A tryptophan stood out from one strand of the target, a BrnT family toxin, among isoleucines, a phenylalanine and a histidine, with charged residues nearby. The binder was a nanobody. All structures and outcomes here were computed, and the verdicts on binding reflected predicted interface quality without experimental support.

Target sequence: MSGARFEWDASKDAENQRKHGVKFALAQYAFADPRRVIAEDLTHSQDEPRHYCFGEVDGGILTVRFTWRDGVIRIFGAGYWRKGKAIYERENQIQQ

Starting nanobody: EVQLVESGGGLVQAGGSLRLSCVASGITLGSDLLAWYRQPPGNERDWVATIDRGYTDYADSVKGRFTVSRDNAKNTLYLQMNSLEPEDTATYYCWDLVRGIWGQGTLVTVSS

A model of the two together, with the target as the first chain:
Amino acid sequence: MSGARFEWDASKDAENQRKHGVKFALAQYAFADPRRVIAEDLTHSQDEPRHYCFGEVDGGILTVRFTWRDGVIRIFGAGYWRKGKAIYERENQIQQ
Amino acid sequence: EVQLVESGGGLVQAGGSLRLSCVASGITLGSDLLAWYRQPPGNERDWVATIDRGYTDYADSVKGRFTVSRDNAKNTLYLQMNSLEPEDTATYYCWDLVRGIWGQGTLVTVSS
Repeated sequence: MSGARFEWDASKDAENQRKHGVKFALAQYAFADPRRVIAEDLTHSQDEPRHYCFGEVDGGILTVRFTWRDGVIRIFGAGYWRKGKAIYERENQIQQ
Repeated sequence: EVQLVESGGGLVQAGGSLRLSCVASGITLGSDLLAWYRQPPGNERDWVATIDRGYTDYADSVKGRFTVSRDNAKNTLYLQMNSLEPEDTATYYCWDLVRGIWGQGTLVTVSS
């Protein structure tokens, strides 16, 4: 899939690796999952909308927090979280 | 099959206007993670505009001239293009981030 571009803050990436064991370079592959689920993050009132991508990466369902601005997907968090896995599984069962 | 279909392209004189449409078939355009891209002849595909739940964003080269919008009732994404210039000549594509799909494109030619 050509055309998708990703970026992130290096310090946020390092922090995410320490806290959650996930590199943002790995997290981008959640977007390659054809069954990925995109949801809104409505808990923040910011100038730009925030989103979750739930996608299969390395045998688990990764939750990726991102924004989309200037034609670029900006990743700012990622982890293998139980709630994201539940959402992914529910949405893919309903979508059949 | 899920497809995005662009229309509304054509030949227009510089200073003119066009409105492009992108209609989804086989799906509802659900979320607002939608964009327009363009590919000038012989060049790479460039980002033009994004719409995300009413938040809109534009490339500097089109800011103030182009407007992206969505009509949920018609399942359609629009790009209103005003004050067209010859450098706007390109094939215009819509992009759905959620599904990772492109349309087939619609050609816009702006003559001097």

Numbering ran sequentially along each chain, following no antibody scheme. The target's tryptophan, W68, initially met binder residues from all three CDR loops. Each mutant was made from the best design so far, called the parent sequence.

The first mutant combined L to N at position 33 in CDR1 with V to N at position 98 in CDR3. The leucine had rested against target H51, F66 and W68, and the valine against target I38. Prediction placed the pair far below the parent sequence. No reliable pose emerged. Removing hydrophobic cover from the aromatic rings was a plausible cause, although this mutant could not separate the two swaps.

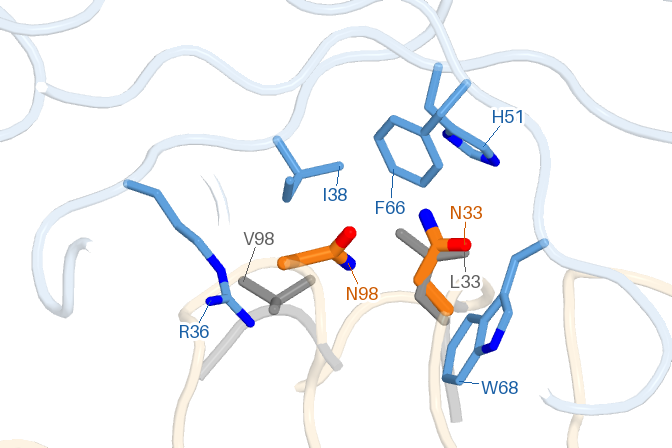
Asparagine swaps at binder positions 33 and 98 near target I38, H51, F66 and W68, with old side chains gray, new ones orange and target residues blue. Throughout, dashed lines are the polar contacts of just the one model drawn; the discussion ignores those that don't recur across predictions.

G to N at position 100 added a side chain where CDR3 had only grazed target M1 and R36. Predicted binding after this swap was much weaker, and the starting sequence remained the parent. The binder could not be placed with confidence, and the glycine's faint contacts did not explain why.

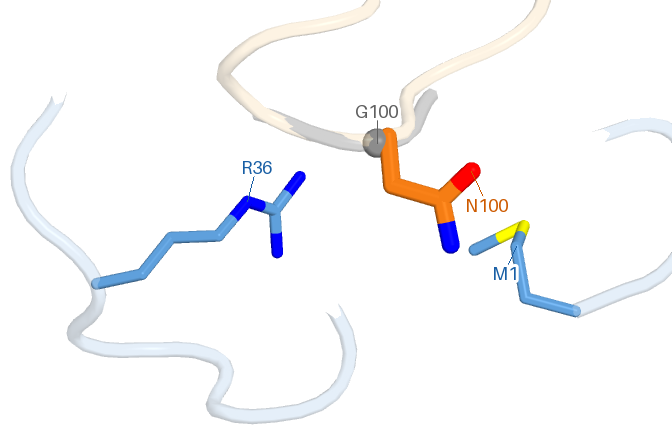
G to N at position 100, laid onto the parent's pose beside target M1 and R36.

L to N at position 97 replaced a CDR3 leucine that lay against target F66, W68 and I73 and made a backbone hydrogen bond to target R36. Against the parent sequence, the mutant was predicted to lose heavily on binding. It found no convincing pose. Asparagine has roughly the shape of leucine, so the trouble probably lay in burying a polar amide among nonpolar groups.

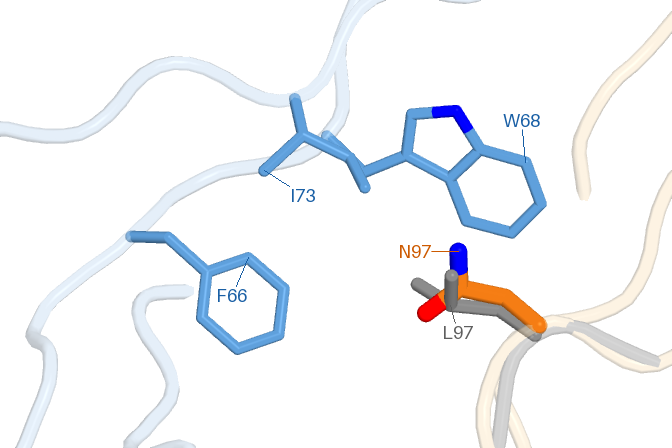
L to N at position 97, overlaid on the parent's pose with target F66, W68 and I73.

D to N at position 32 was paired with V to N at position 98. The CDR1 aspartate had no steady partner, while the valine touched target I38. With these swaps, the binder was expected to bind more avidly, and it became the parent sequence. Binder N32 still made no lasting contact, and N98 stayed against I38, so the contacts left the gain unexplained. The tolerance for N98 did suggest that position 33 had caused the first mutant's trouble.

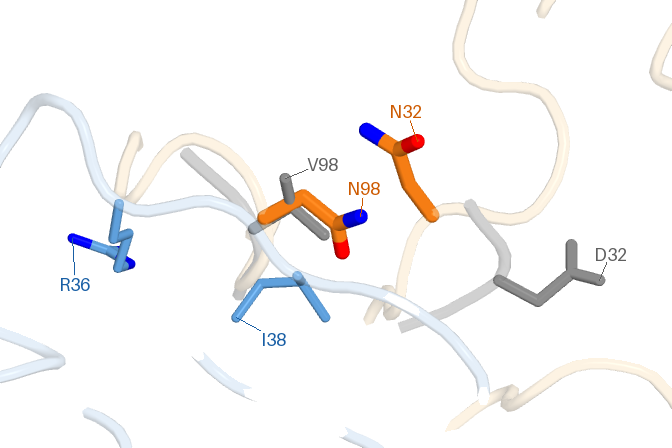
Asparagine swaps at binder positions 32 and 98, with target R36 and I38.

A to F at position 35 enlarged a CDR1 residue that sat against target W68. The phenylalanine form was modelled as gripping far less tightly and was discarded. No dependable complex resulted, presumably because a space suited to a methyl group could not hold a benzyl group beside the tryptophan.

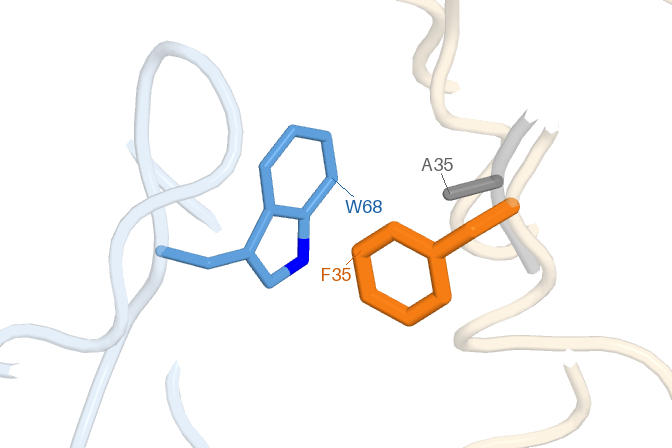
A to F at position 35, beside target W68.

R to L at position 99 removed a CDR3 charge that only brushed target R36. Given this swap, the binder was predicted to bind much worse, and the parent sequence stood. The pose became uncertain. So slight a contact could not account for that, though the arginine may have supported the loop's conformation.

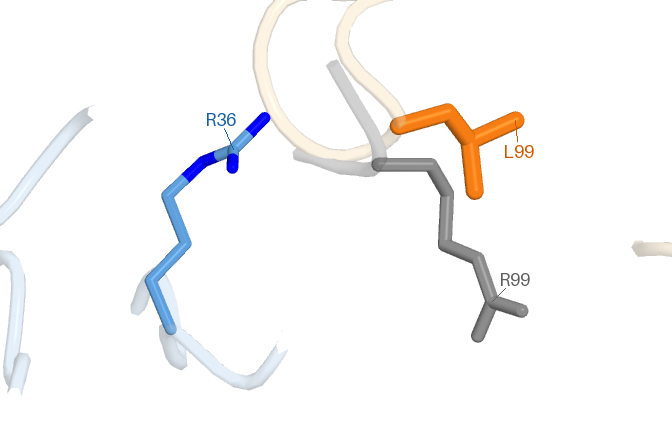
R to L at position 99, near target R36.

G to N at position 100 was tried again, now alongside binder N32 and N98, with the glycine barely reaching target R36. Modelling placed this mutant above the parent sequence, and the swap was carried forward. N100 settled against R36, while binder L97 gained target I38 and lost target F66. The added contact may have helped, but the same swap had fared badly before, so its value apparently depended on one or both earlier asparagines.

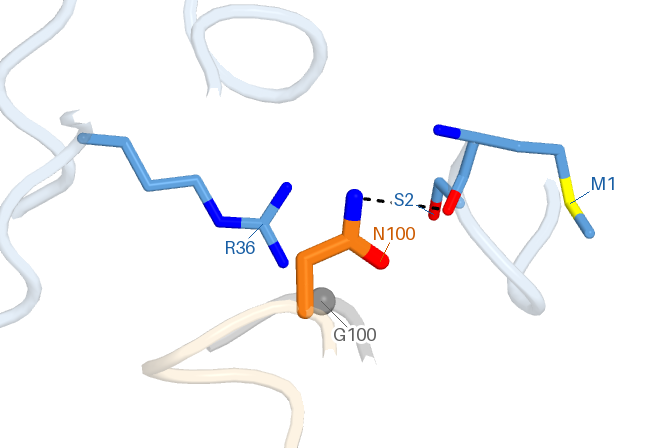
G to N at position 100, with target M1, S2 and R36.

R to N at position 53 shortened a CDR2 residue that leaned on target E40 and formed a salt bridge with it. Computed binding after the swap was weaker, so arginine stayed. N53 hydrogen-bonded to E40, binder N32 reached target H51, and binder L97 left target I38. A neutral hydrogen bond probably made an incomplete substitute for paired charges.

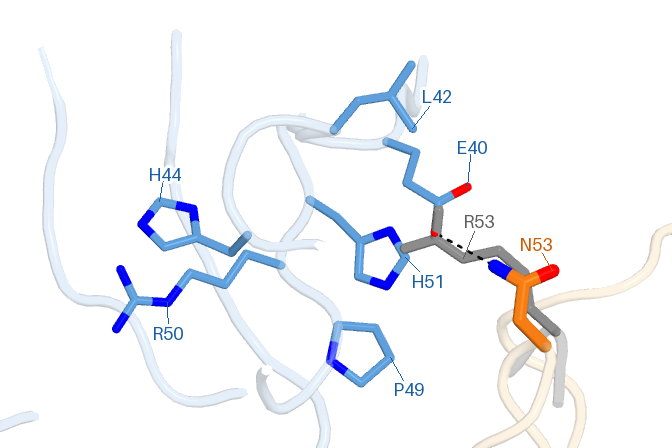
R to N at position 53, near target E40, L42, P49 and H51.

T to I at position 50 made a CDR2 neighbor of target W68 larger and more hydrophobic. Against the parent sequence, it lost by a wide margin in predicted binding. I50 still touched W68, but binder Y37 exchanged its packing and hydrogen bond at target G3 for contact with W68. Binder D57 lost its hydrogen bond to the backbone of target D70, and binder L97 regained target F66. The extra bulk seemed to have shifted the surrounding interface.

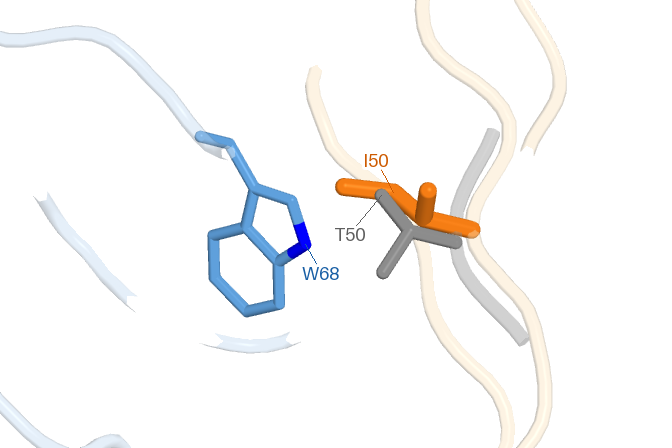
T to I at position 50, beside target W68.

T to N at position 50 exchanged the same threonine, against target W68, for an amide. With this swap, the binder was predicted to hold the target more avidly, and the mutant became the parent sequence. N50 kept the contact with W68, and no new partner explained the gain. Taken with the isoleucine result, this suggested a preference for a polar side chain without a branch next to the backbone.

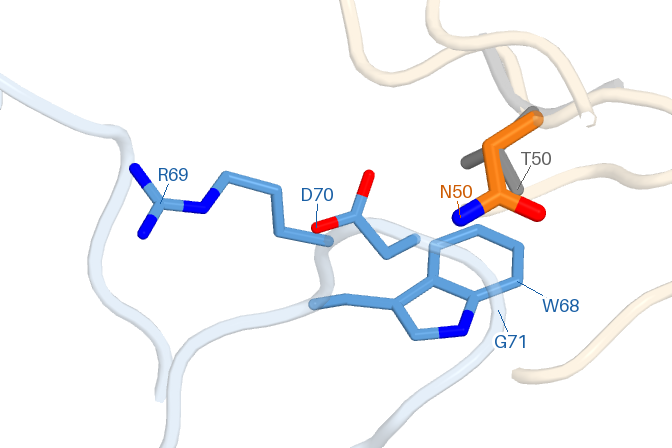
T to N at position 50, with target W68, R69, D70 and G71.

N to V at position 98 restored the starting residue. In this parent, the asparagine touched target I38 and made a backbone hydrogen bond to target R36. The valine form gripped less tightly in the prediction, so N98 was retained. V98 kept I38 but lacked the hydrogen bond, and binder L97 slipped off I38. The reversal isolated a benefit of N98, perhaps in positioning the CDR3 backbone.

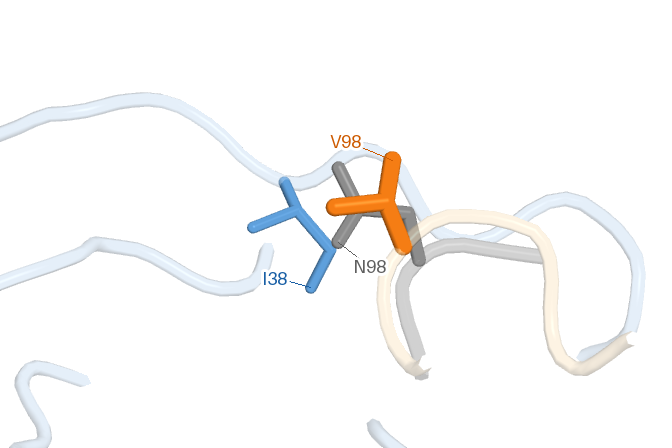
N to V at position 98, beside target I38.

N to T at position 50 came together with N to S at position 100. The asparagines had rested on target W68 and R36, respectively. Given both swaps, the binder was expected to bind far worse, and neither was kept. T50 still met W68, but S100 scarcely reached R36, and binder W95 and L97 lost target S2 and I38, respectively. Threonine had already ranked below asparagine at position 50, and the short serine may have added to the cost.

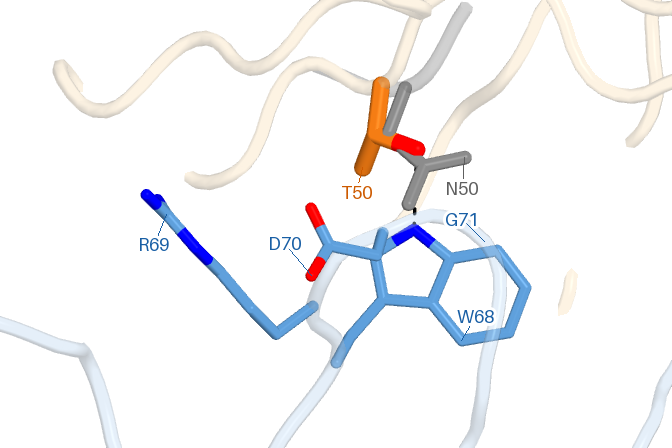
N to T at position 50, with target W68, R69, D70 and G71.

N to G at position 100 removed the side chain lying against target R36. The calculation placed this mutant below the parent sequence, which was retained. Glycine hardly touched R36, and binder W95 again lost target S2. Serine and glycine thus shared a pattern, suggesting that asparagine's reach helped seat this version of CDR3 against R36 and the target's N terminus.

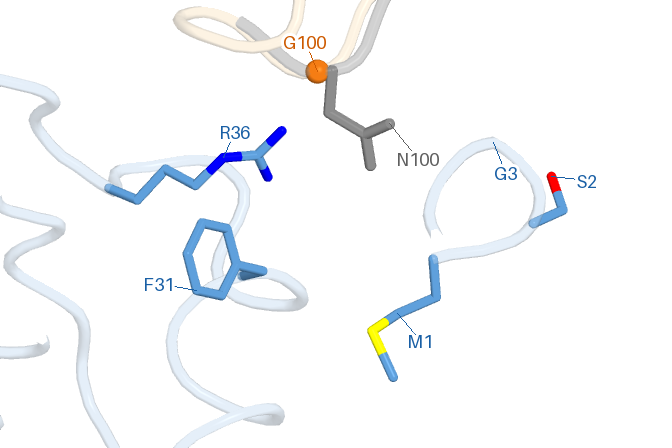
N to G at position 100, near target M1, S2, G3 and R36.

L to F at position 33 was combined with N to M at position 98. The leucine had covered target H51, F66 and W68, and the asparagine had engaged target R36 and I38. Predicted binding after these swaps was far weaker, and both were dropped. No trustworthy pose was found. The ring may have crowded the aromatic patch, or methionine may have disturbed CDR3, but their shares could not be separated.

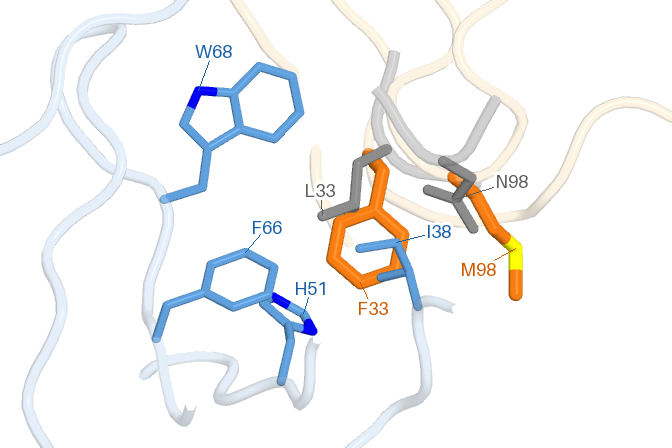
L to F at position 33 and N to M at position 98, with target I38, H51, F66 and W68.

L to I at position 97 moved a branch in the side chain that spanned target I38, W68 and I73. Against the parent sequence, the isomer was predicted to lose badly. I97 kept W68 and the backbone hydrogen bond to target R36 but lost both target isoleucines. New contacts from binder R53, Y55 and D57 to target P49, E48 and D70, respectively, did not compensate. The site apparently needed leucine's shape as well as its hydrophobicity.

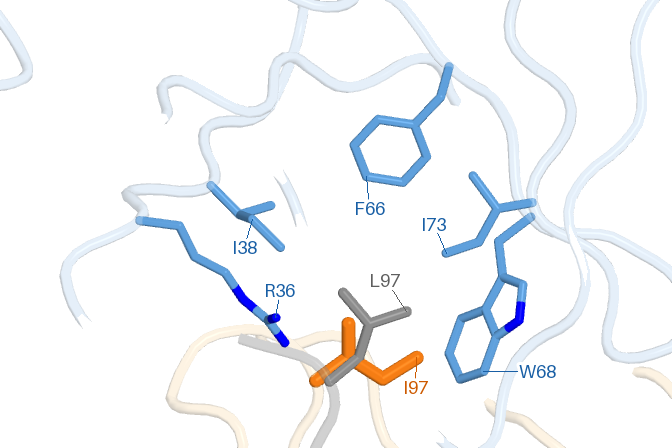
L to I at position 97, among target R36, I38, F66, W68 and I73.

L to S at position 34 changed a CDR1 residue that only skimmed target W68. With serine, the binder was expected to bind far less avidly, and leucine stayed. The complex had no well-defined arrangement. This position usually faces a nanobody's core, so the swap may have loosened the support beneath binder L33 and A35.

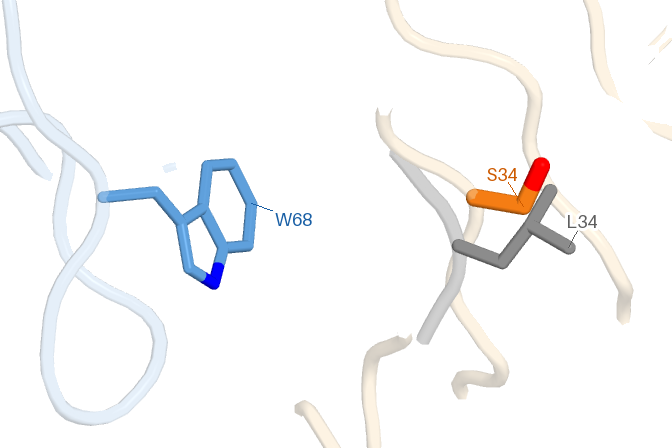
L to S at position 34, near target W68.

D to L at position 52 accompanied Y to S at position 55, both in CDR2 and both touching target P49. The aspartate had hydrogen-bonded to target H51 despite the nearby like charge of target E40, and the tyrosine to the backbone of target S45. This form was modelled as gripping far less tightly and was set aside. L52 touched target P49 and W68, and binder L33 gained target I38, but S55 barely reached P49 and both hydrogen bonds vanished. Those losses probably outweighed any relief of repulsion, though neither swap was tested alone.

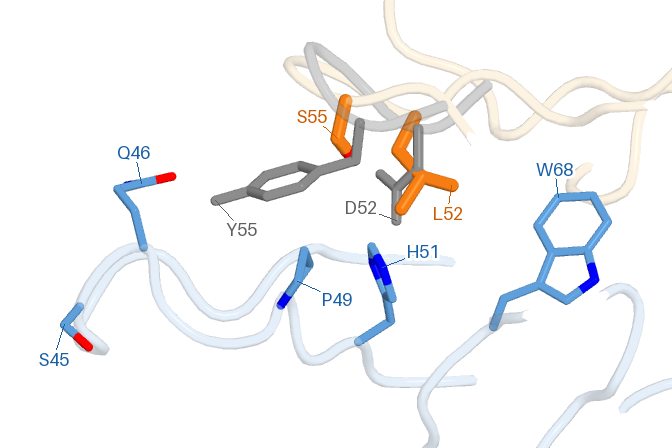
D to L at position 52 and Y to S at position 55, with target S45, P49, H51 and W68.

The best design overall carried asparagine at positions 32, 50, 98 and 100. It had a confidently modelled interface and ranked far above the start in predicted binding.

Final nanobody: EVQLVESGGGLVQAGGSLRLSCVASGITLGSNLLAWYRQPPGNERDWVANIDRGYTDYADSVKGRFTVSRDNAKNTLYLQMNSLEPEDTATYYCWDLNRNIWGQGTLVTVSS

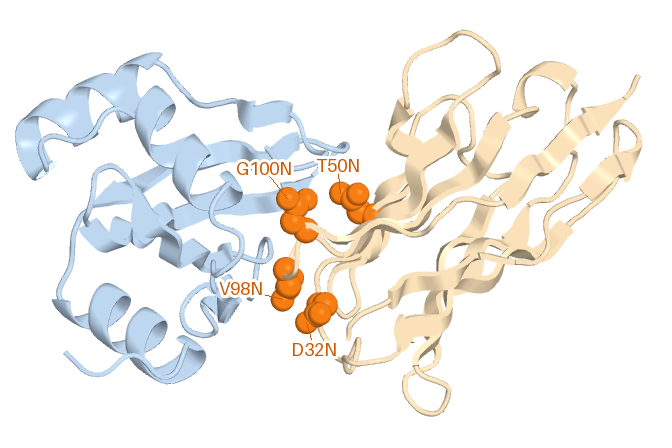
The final complex, with the target pale blue, the binder pale orange and side chains that differ from the start as orange spheres.

The predictions favored a closely fitted surround for target W68, with leucine at binder positions 33 and 97, a small alanine at 35 and asparagine at 50. Binder W95 also lay against that ring but was never varied. Around this center they favored polar partners: binder R53 paired with target E40, and binder D52 and Y55, tested only together, bonded to target H51 and S45. In CDR3 they preferred N98 beside target I38 and R36, and N100 against R36, the latter only once N32 and N98 were present. Any separate contribution from binder N32 remained unknown.

The changes to avoid, by these predictions, were added hydrophobic bulk beside target W68, altered branching or polarity at binder position 97, and loss of the salt bridge to target E40. Binder L34 and R99 were also best left in place, even though they hardly touched the target.